# Swapping side chains on a minibinder for an RND transporter

The target is an RND transporter protein from Desulfovibrio sp. An276, possibly a single domain of it. Its site is a long helical surface, where aromatic and aliphatic side chains lie among positively charged ones.

Target sequence: MSLFSGGRHMAAKEEADAQYREALADYKRTVSDAFRAMREALDNNRRSREVYASKRRQVEDLARSNDILEKQYQVGVTSVMDLLDVRRQLQAAQQEEAQARFEVYSAVISICRELGGGWENGEEAGKEGSGASGKAD

Starting binder, 69 residues: DLFDEFYEFAEEFTDEVEEYFDELYGKFEGDENEEEEEKFAEKMQEEISDPLDKFLRKIRNLSPESEER

Predicted complex (target, then binder):
């Protein structure tokens, strides 16, 4: 095969170059998807913290109302039924605050999973230079 | 309160991760050199692990020191 008849060699090289470019494009897509997933996890964490702050504030307001009604009940200006209603509301708000705490924990764990699991898998796939579909996991 | 301490660490952790992630994303999006893209991926893996390790150490100090196990 001379320089003039190197078309068969060039076709094999062109196929190898195309496979490389396709693998690089798949890698870029996987990285872009990981960035998007991380952005969503960060946004969700911020939102969960805002919800918690709101629920904590609700608990604080109801706890203050409960304290006032307890004092009014002790001096005879409110009924036990009114006091129990505030206590039920306070307990419900405390349950909502506890759920909001759980959501904050879950959101942070999601960020940690995106940092540790996705990027570690990316490093392994990078060494193999493959796994375009597997890296999506 | 244990949760209040966690909440503050979570806020700091999230802010650090977000700032770091935005810096990495800007470098990734603007990079057109194939060699730099490969180096960028390696650098991202190295640099992202530091904030995670720092956060995990802080969590361990909050949780494992509870004698409730």
């Amino acid at each position: 095969m001379s320089l003039f008849s190197g078309g068969r060699h060039m076709a094999a090289k062109e196929e190898a170059d195309a496979q490389y470019r396709e693998a690089l494009a798949d890698y870029k897509r996987t990285v872009s998807d990981a960035f998007r997933a991380m952005r969503e996890a960060l946004d969700n964490n911020r939102r969960s913290r805002e919800v918690y702050a709101s629920k904590r504030r609700q608990v604080e307001d109801l706890a203050r109302s409960n304290d006032i009604l307890e004092k009014q009940y002790q001096v005879g200006v409110t009924s036990v039924m009114d006091l129990l209603d505030v206590r039920r509301q306070l307990q419900a708000a405390q349950q909502e605050e506890a759920q909001a705490r759980f959501e904050v924990y879950s959101a942070v764990i999601s960020i940690c999973r995106e940092l540790g699991g996705g990027w570690e898998n990316g490093e392994e796939a990078g060494k193999e230079g493959s796994g375009a579909s597997g890296k999506a996991d | 309160d244990l949760f209040d301490e966690f909440y503050e660490f979570a806020e700091e952790f999230t802010d650090e991760v977000e700032e770091y992630f935005d810096e990495l994303y800007g470098k990734f999006e603007g990079d057109e050199n194939e060699e730099e893209e490969e180096k960028f991926a390696e650098k991202m893996q190295e640099e992202i692990s530091d904030p995670l390790d720092k956060f995990l150490r802080k969590i361990r100090n909050l949780s494992p020191e509870s004698e409730e196990r």

The binder lays two helices along this surface. Each trial makes one or two swaps in the parent sequence, meaning the best design so far. All structures and binding outcomes here are computer predictions, not measurements.

## Phe3 to Leu and Tyr7 to Gln

Is swapping Phe3 to Leu and Tyr7 to Gln helpful, neutral or harmful? Harmful, by prediction.

Early in the binder's first helix, Phe3 nestles among target Tyr52, Arg101, Val104 and Tyr105, while Tyr7 lies against target Arg49 and Tyr52 and hydrogen bonds to the Arg49 backbone. Losing both rings probably costs packing, though the variant cannot be placed reliably.

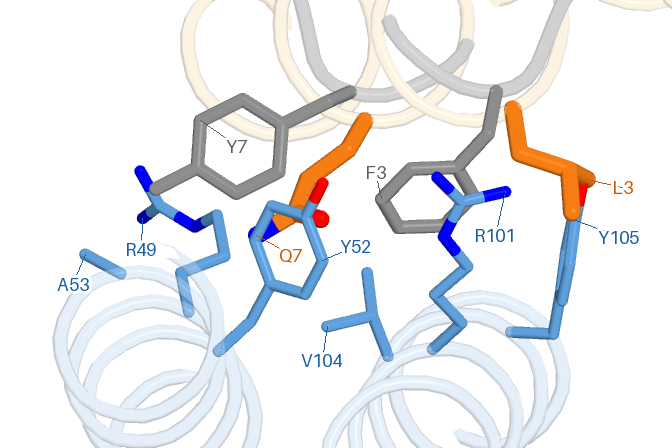
Phe3 to Leu and Tyr7 to Gln overlaid on the parent's pose near target Arg49, Tyr52 and Tyr105, with old side chains gray, new ones orange and target residues blue. In every panel, a dashed line is a polar contact in that particular model; a bond that most other predictions lack is treated as absent in the text.

## Thr14 to Arg

Does swapping Thr14 to Arg tighten binding? No, predicted binding is weaker.

Midway along the first helix, Thr14 touches target Leu42 and hydrogen bonds to target Asn45. The new pose is uncertain, but a long, positive arginine may fit poorly on this partly hydrophobic, arginine-rich surface.

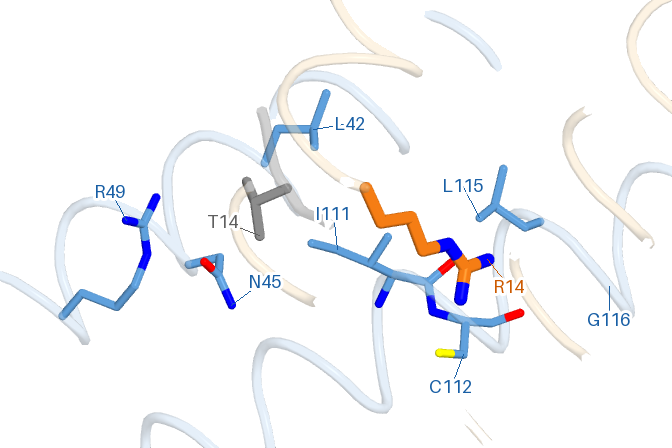
Thr14 to Arg overlaid on the parent's pose, near target Leu42, Asn45 and Arg49.

## Gln45 to Leu

Is it fair to say that Gln45 to Leu makes a better binder? No, the two are predicted to be about equal.

In the second helix, Gln45 only grazes target Trp119 and Glu120, and leucine merely brushes target Leu115, probably burying little surface. Binder Glu37 loses its salt bridge to target Lys28 without evident cost. The swap is not kept.

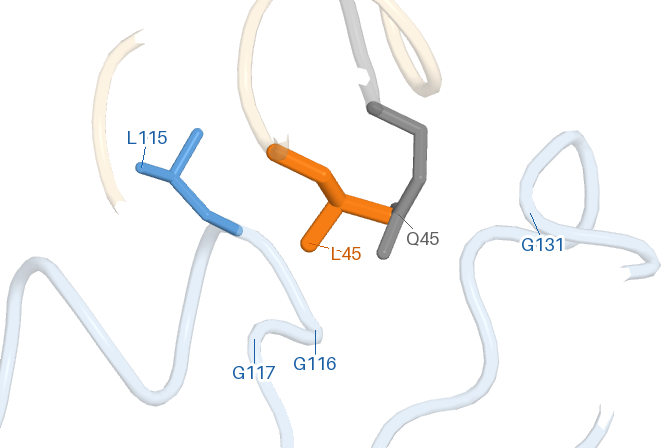
Gln45 to Leu near target Leu115 and Gly116, with the parent overlaid on the new pose.

## Ala10 to Pro

Does Ala10 to Pro damage the interface? Yes, binding is expected to suffer.

Ala10 lightly touches target Asn45 and Val108 from within the first helix. Proline lacks the backbone hydrogen that helical bonding needs, so it may distort this segment, although no dependable pose confirms that.

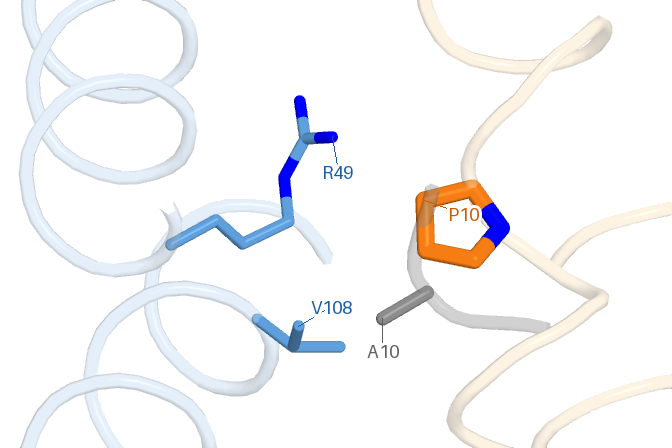
Ala10 to Pro overlaid on the parent's pose, near target Arg49 and Val108.

## Ala41 to Gly and Ile48 to Ala

Would Ala41 to Gly with Ile48 to Ala improve the design? No, the prediction is a sideways move.

In the second helix, Ala41 meets target Tyr27, and Ile48 meets target Leu115 and Trp119. Trimming both costs little, hinting that these contacts are secondary, but the variant's placement is unresolved. The parent sequence stays.

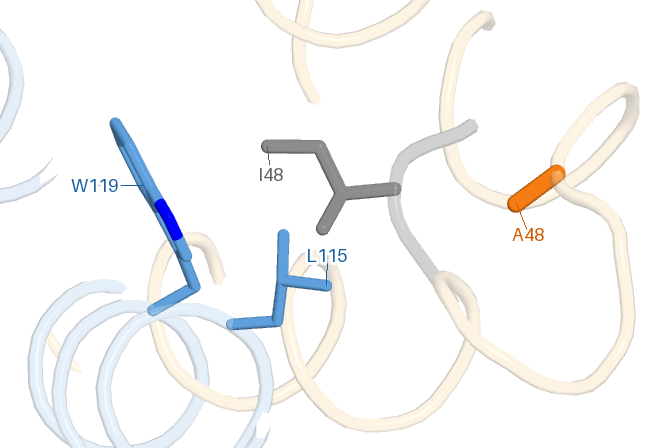
Ile48 to Ala overlaid on the parent's pose, beside target Leu115 and Trp119.

## Phe13 to Ala

Is Phe13 to Ala worth pursuing? No, it is predicted to bind worse.

From the first helix, Phe13 covers a hydrophobic patch of target Val108, Ile111, Cys112 and Leu115. Alanine's methyl group presumably leaves much of that uncovered, though no clear pose emerges.

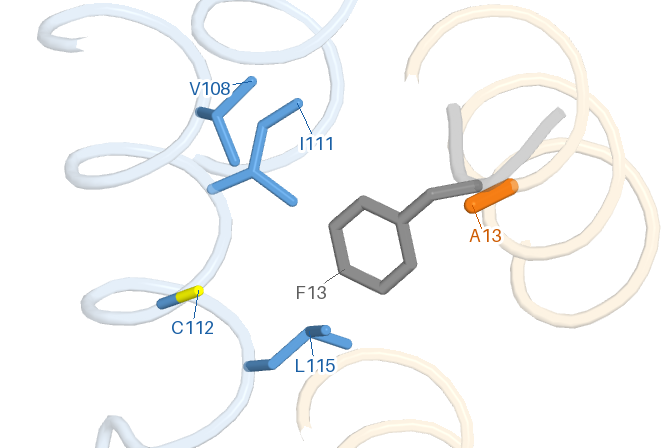
Phe13 to Ala beside target Val108, Ile111, Cys112 and Leu115.

## Phe55 to Gln

Does Phe55 to Gln raise affinity, lower it or leave it alone? Predicted affinity stays about the same.

Phe55 reaches target Val108 and Cys112 from the second helix. Tolerance of a polar replacement suggests this ring matters less than binder Phe13, though where the glutamine sits is uncertain. The swap is set aside.

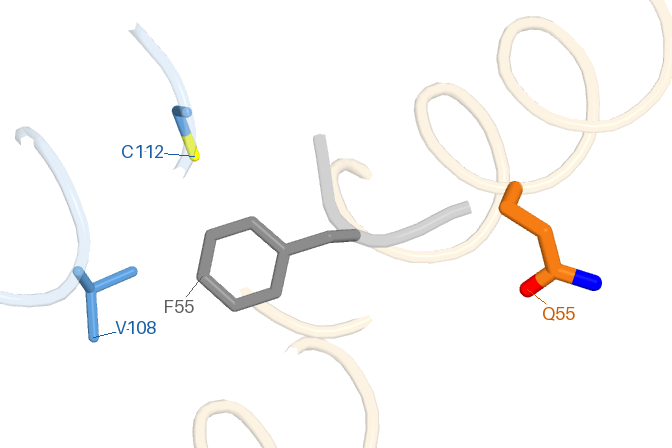
Phe55 to Gln overlaid on the parent's pose, beside target Val108 and Cys112.

## Phe3 to Leu and Thr14 to Tyr

Does pairing Phe3 to Leu with Thr14 to Tyr give a tighter binder? No, computed binding weakens.

The binder loses its ring beside target Tyr52 and Tyr105 and gains a bulky one where threonine met target Leu42 and Asn45. Lost packing or crowding could be responsible, and there is no trustworthy pose to consult.

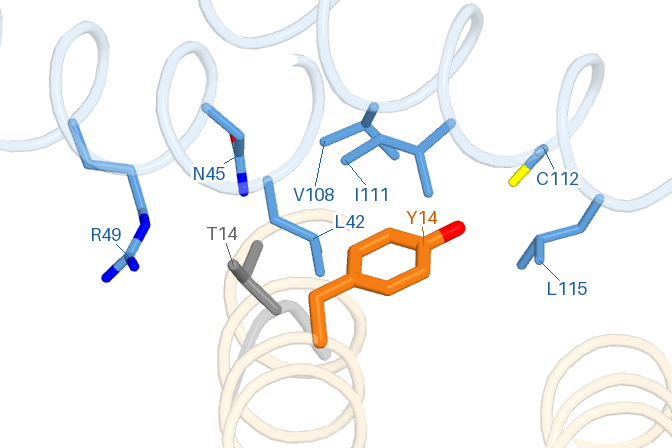
Thr14 to Tyr among target Leu42, Asn45 and Ile111.

## Phe3 to Met

Can Phe3 to Met be called an upgrade? No, it is predicted to bind worse.

This trial isolates binder position 3. Methionine is hydrophobic but flexible, so the pocket by target Tyr52 and Tyr105 seems to prefer phenylalanine's flat, rigid ring. The methionine's own contacts remain undetermined.

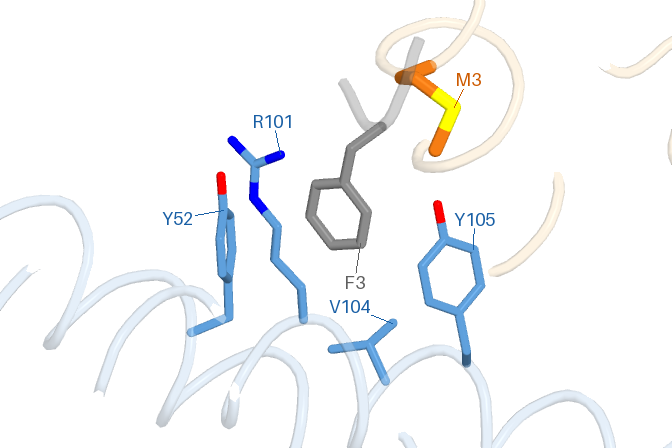
Phe3 to Met overlaid on the parent's pose, among target Tyr52, Arg101, Val104 and Tyr105.

## Glu38 to Ile

Does Glu38 to Ile harm the interface? No, predicted binding improves greatly.

Glu38, in the second helix, has no stable partner. Isoleucine settles against target Tyr27, Lys28 and Val31, whose ring and hydrocarbon portions probably suit a branched, nonpolar side chain better than a carboxylate.

Contacts shift elsewhere too: binder Tyr7 gains target Val104, while binder Phe13 loses target Val108 and Ile111. Ile38 joins the parent sequence.

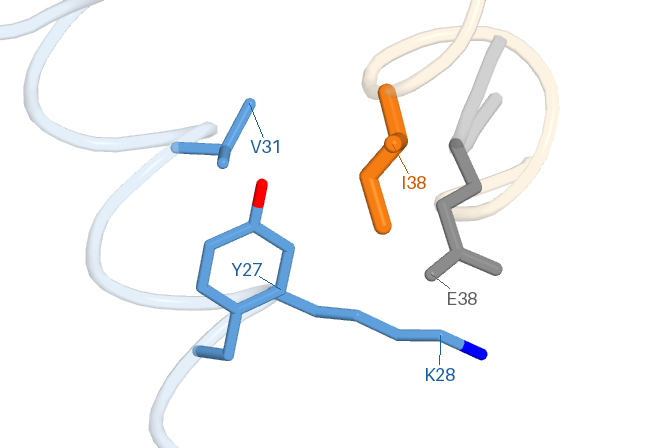
Glu38 to Ile beside target Tyr27, Lys28 and Val31, with the previous binder overlaid on the new pose.

## Leu24 to Tyr and Glu37 to Gln

Would Leu24 to Tyr with Glu37 to Gln be a step forward? Yes, a predicted improvement.

Binder position 24, late in the first helix, holds no consistent contact on either side of this comparison. In the second helix, Glu37 rests on target Phe35, whereas Gln37 lies against target Lys28 and hydrogen bonds to it. Binder Glu18 also gains a salt bridge to target Arg39.

These polar contacts may help, but neither swap is tested alone. Both are carried forward.

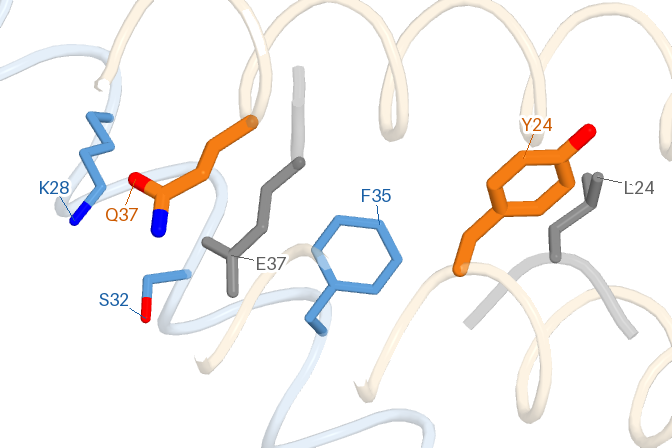
Leu24 to Tyr and Glu37 to Gln near target Lys28, Ser32 and Phe35.

## Phe3 to Tyr and Thr14 to Val

Is Phe3 to Tyr with Thr14 to Val worth keeping? No, predicted binding is far worse.

Tyrosine adds a hydroxyl to the ring that sits by target Tyr52 and Val104, while valine removes the hydroxyl that bonds to target Asn45. The variant has no reliable pose, and the loss cannot be pinned on either swap.

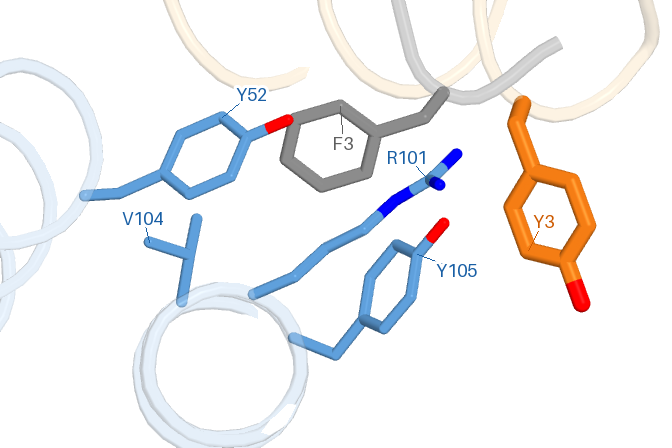
Phe3 to Tyr among target Tyr52, Arg101, Val104 and Tyr105.

## Met44 to His

Is Met44 to His enhancing, neutral or detrimental? Detrimental, as modelled.

Met44 leans on target Phe35 from the second helix, and histidine makes no lasting contact. A flexible, nonpolar chain probably follows that ring better than a more polar imidazole does.

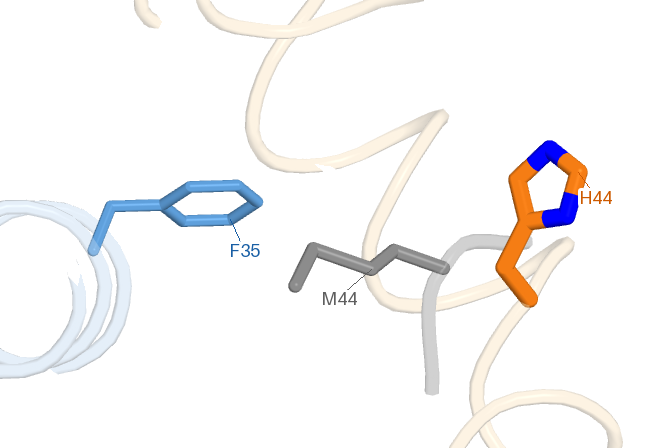
Met44 to His beside target Phe35.

## Phe6 to Met and Glu11 to Ala

Do Phe6 to Met and Glu11 to Ala strengthen the grip? No, computed binding is far weaker.

In the first helix, Phe6 spans target Tyr105 and Val108, but methionine keeps only Tyr105. Binder Ala11 still touches target Arg49 but cannot form glutamate's salt bridge. Either loss, or both, could explain the drop.

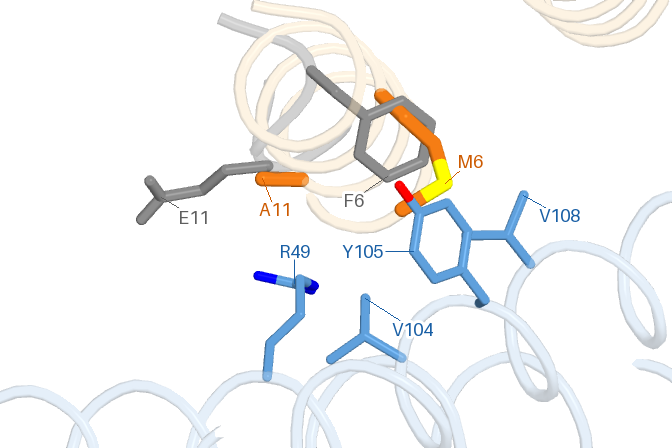
Phe6 to Met and Glu11 to Ala near target Arg49, Tyr105 and Val108.

## Glu18 to Asp and Ala41 to Leu

Would you agree that Glu18 to Asp with Ala41 to Leu makes a better binder? The prediction disagrees: it binds worse.

From the first helix, Glu18 pairs with target Arg39 and Arg46, while the shorter aspartate reaches only Arg46. Binder Glu11 also loses its salt bridge to target Arg49. In the second helix, Leu41 keeps target Phe35 and adds Trp119, but the extra packing apparently fails to compensate.

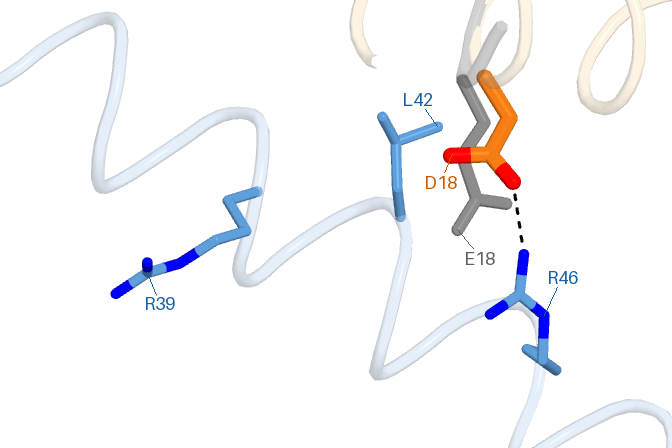
Glu18 to Asp near target Arg39, Leu42 and Arg46.

## Tyr7 to Gln

Does Tyr7 to Gln on its own hurt the interface? Yes, predicted binding suffers.

Tyr7 now lies across target Arg49, Tyr52 and Val104, and glutamine retains only Tyr52. A new salt bridge between binder Asp4 and target Arg56 does not rescue it, suggesting that the ring's broad surface matters.

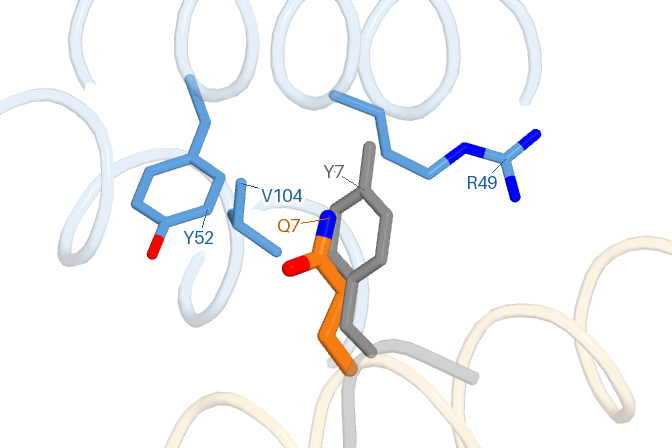
Tyr7 to Gln beside target Arg49, Tyr52 and Val104.

## Phe21 to Val

Would Phe21 to Val improve on the parent sequence? Yes, the predicted gain is large.

Both side chains reach target Phe35, Met38, Arg39 and Leu42 from the first helix, so the local contacts do not explain it. Elsewhere, hydrogen bonds involving backbone atoms appear from binder Tyr7, Tyr25 and Gly30 to target Arg49, Arg36 and Lys28, respectively. Binder Thr14 lets go of target Asn45, and binder Phe13 of target Cys112.

The smaller valine may let the whole helix seat differently. It enters the parent sequence.

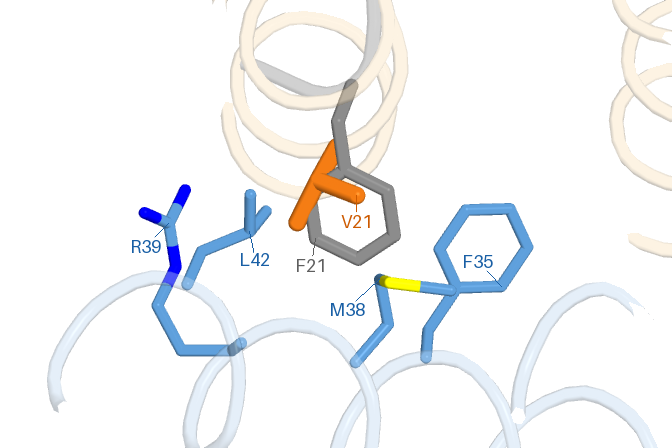
Phe21 to Val among target Phe35, Met38, Arg39 and Leu42.

## Glu67 to Gln

Is Glu67 to Gln worth adopting? Not for binding, which is predicted to be essentially unchanged.

This position lies in the binder's tail, where neither residue engages the target, so its charge probably matters little. The swap is not kept.

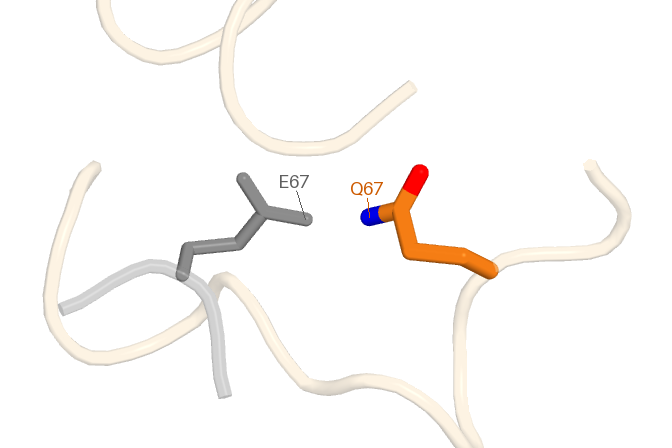
Glu67 to Gln with the parent overlaid on the new pose and no target residue near enough to draw.

## What this target wants from a binder

The best design carries Phe21 to Val, Leu24 to Tyr, Glu37 to Gln and Glu38 to Ile. It is predicted to bind far better than the start, and its interface is modelled with confidence.

Final sequence: DLFDEFYEFAEEFTDEVEEYVDEYYGKFEGDENEEEQIKFAEKMQEEISDPLDKFLRKIRNLSPESEER

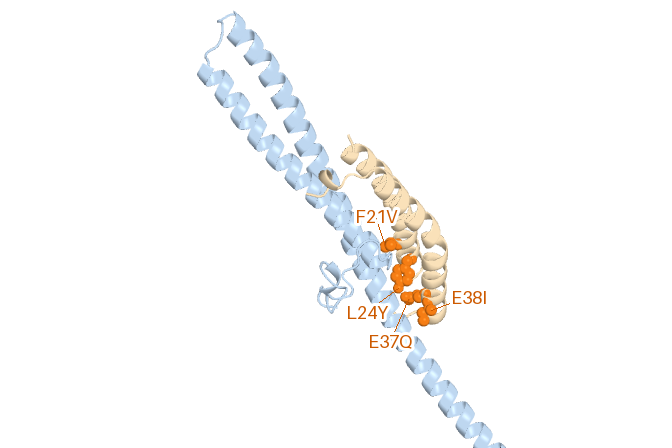
The final complex, with the target pale blue, the binder pale orange and side chains that differ from the start as orange spheres.

The predictions favor aromatic residues early in the binder's first helix. Phe3 and Tyr7 gather around target Tyr52, and Phe13 meets target Leu115. Each fares worse when replaced alone by a nonaromatic residue. Binder Phe6 may belong with them, though it is tested only in a pair.

Toward the other end of the site, they favor branched, nonpolar side chains: a compact valine at binder position 21, and an isoleucine at 38, which ends up against target Leu24, Tyr27 and Lys28. Binder Met44 is preferred over histidine beside target Phe35, while Tyr24 and Gln37 are supported only together. Glutamates at binder positions 11 and 18 also look worth keeping to reach the target's arginines, again on evidence from paired swaps.

The predictions argue against proline at binder position 10, arginine at 14, and assuming that a larger hydrophobic residue always packs better. The swaps tried at binder positions 45, 48, 55 and 67 appear tolerated but bring no predicted gain.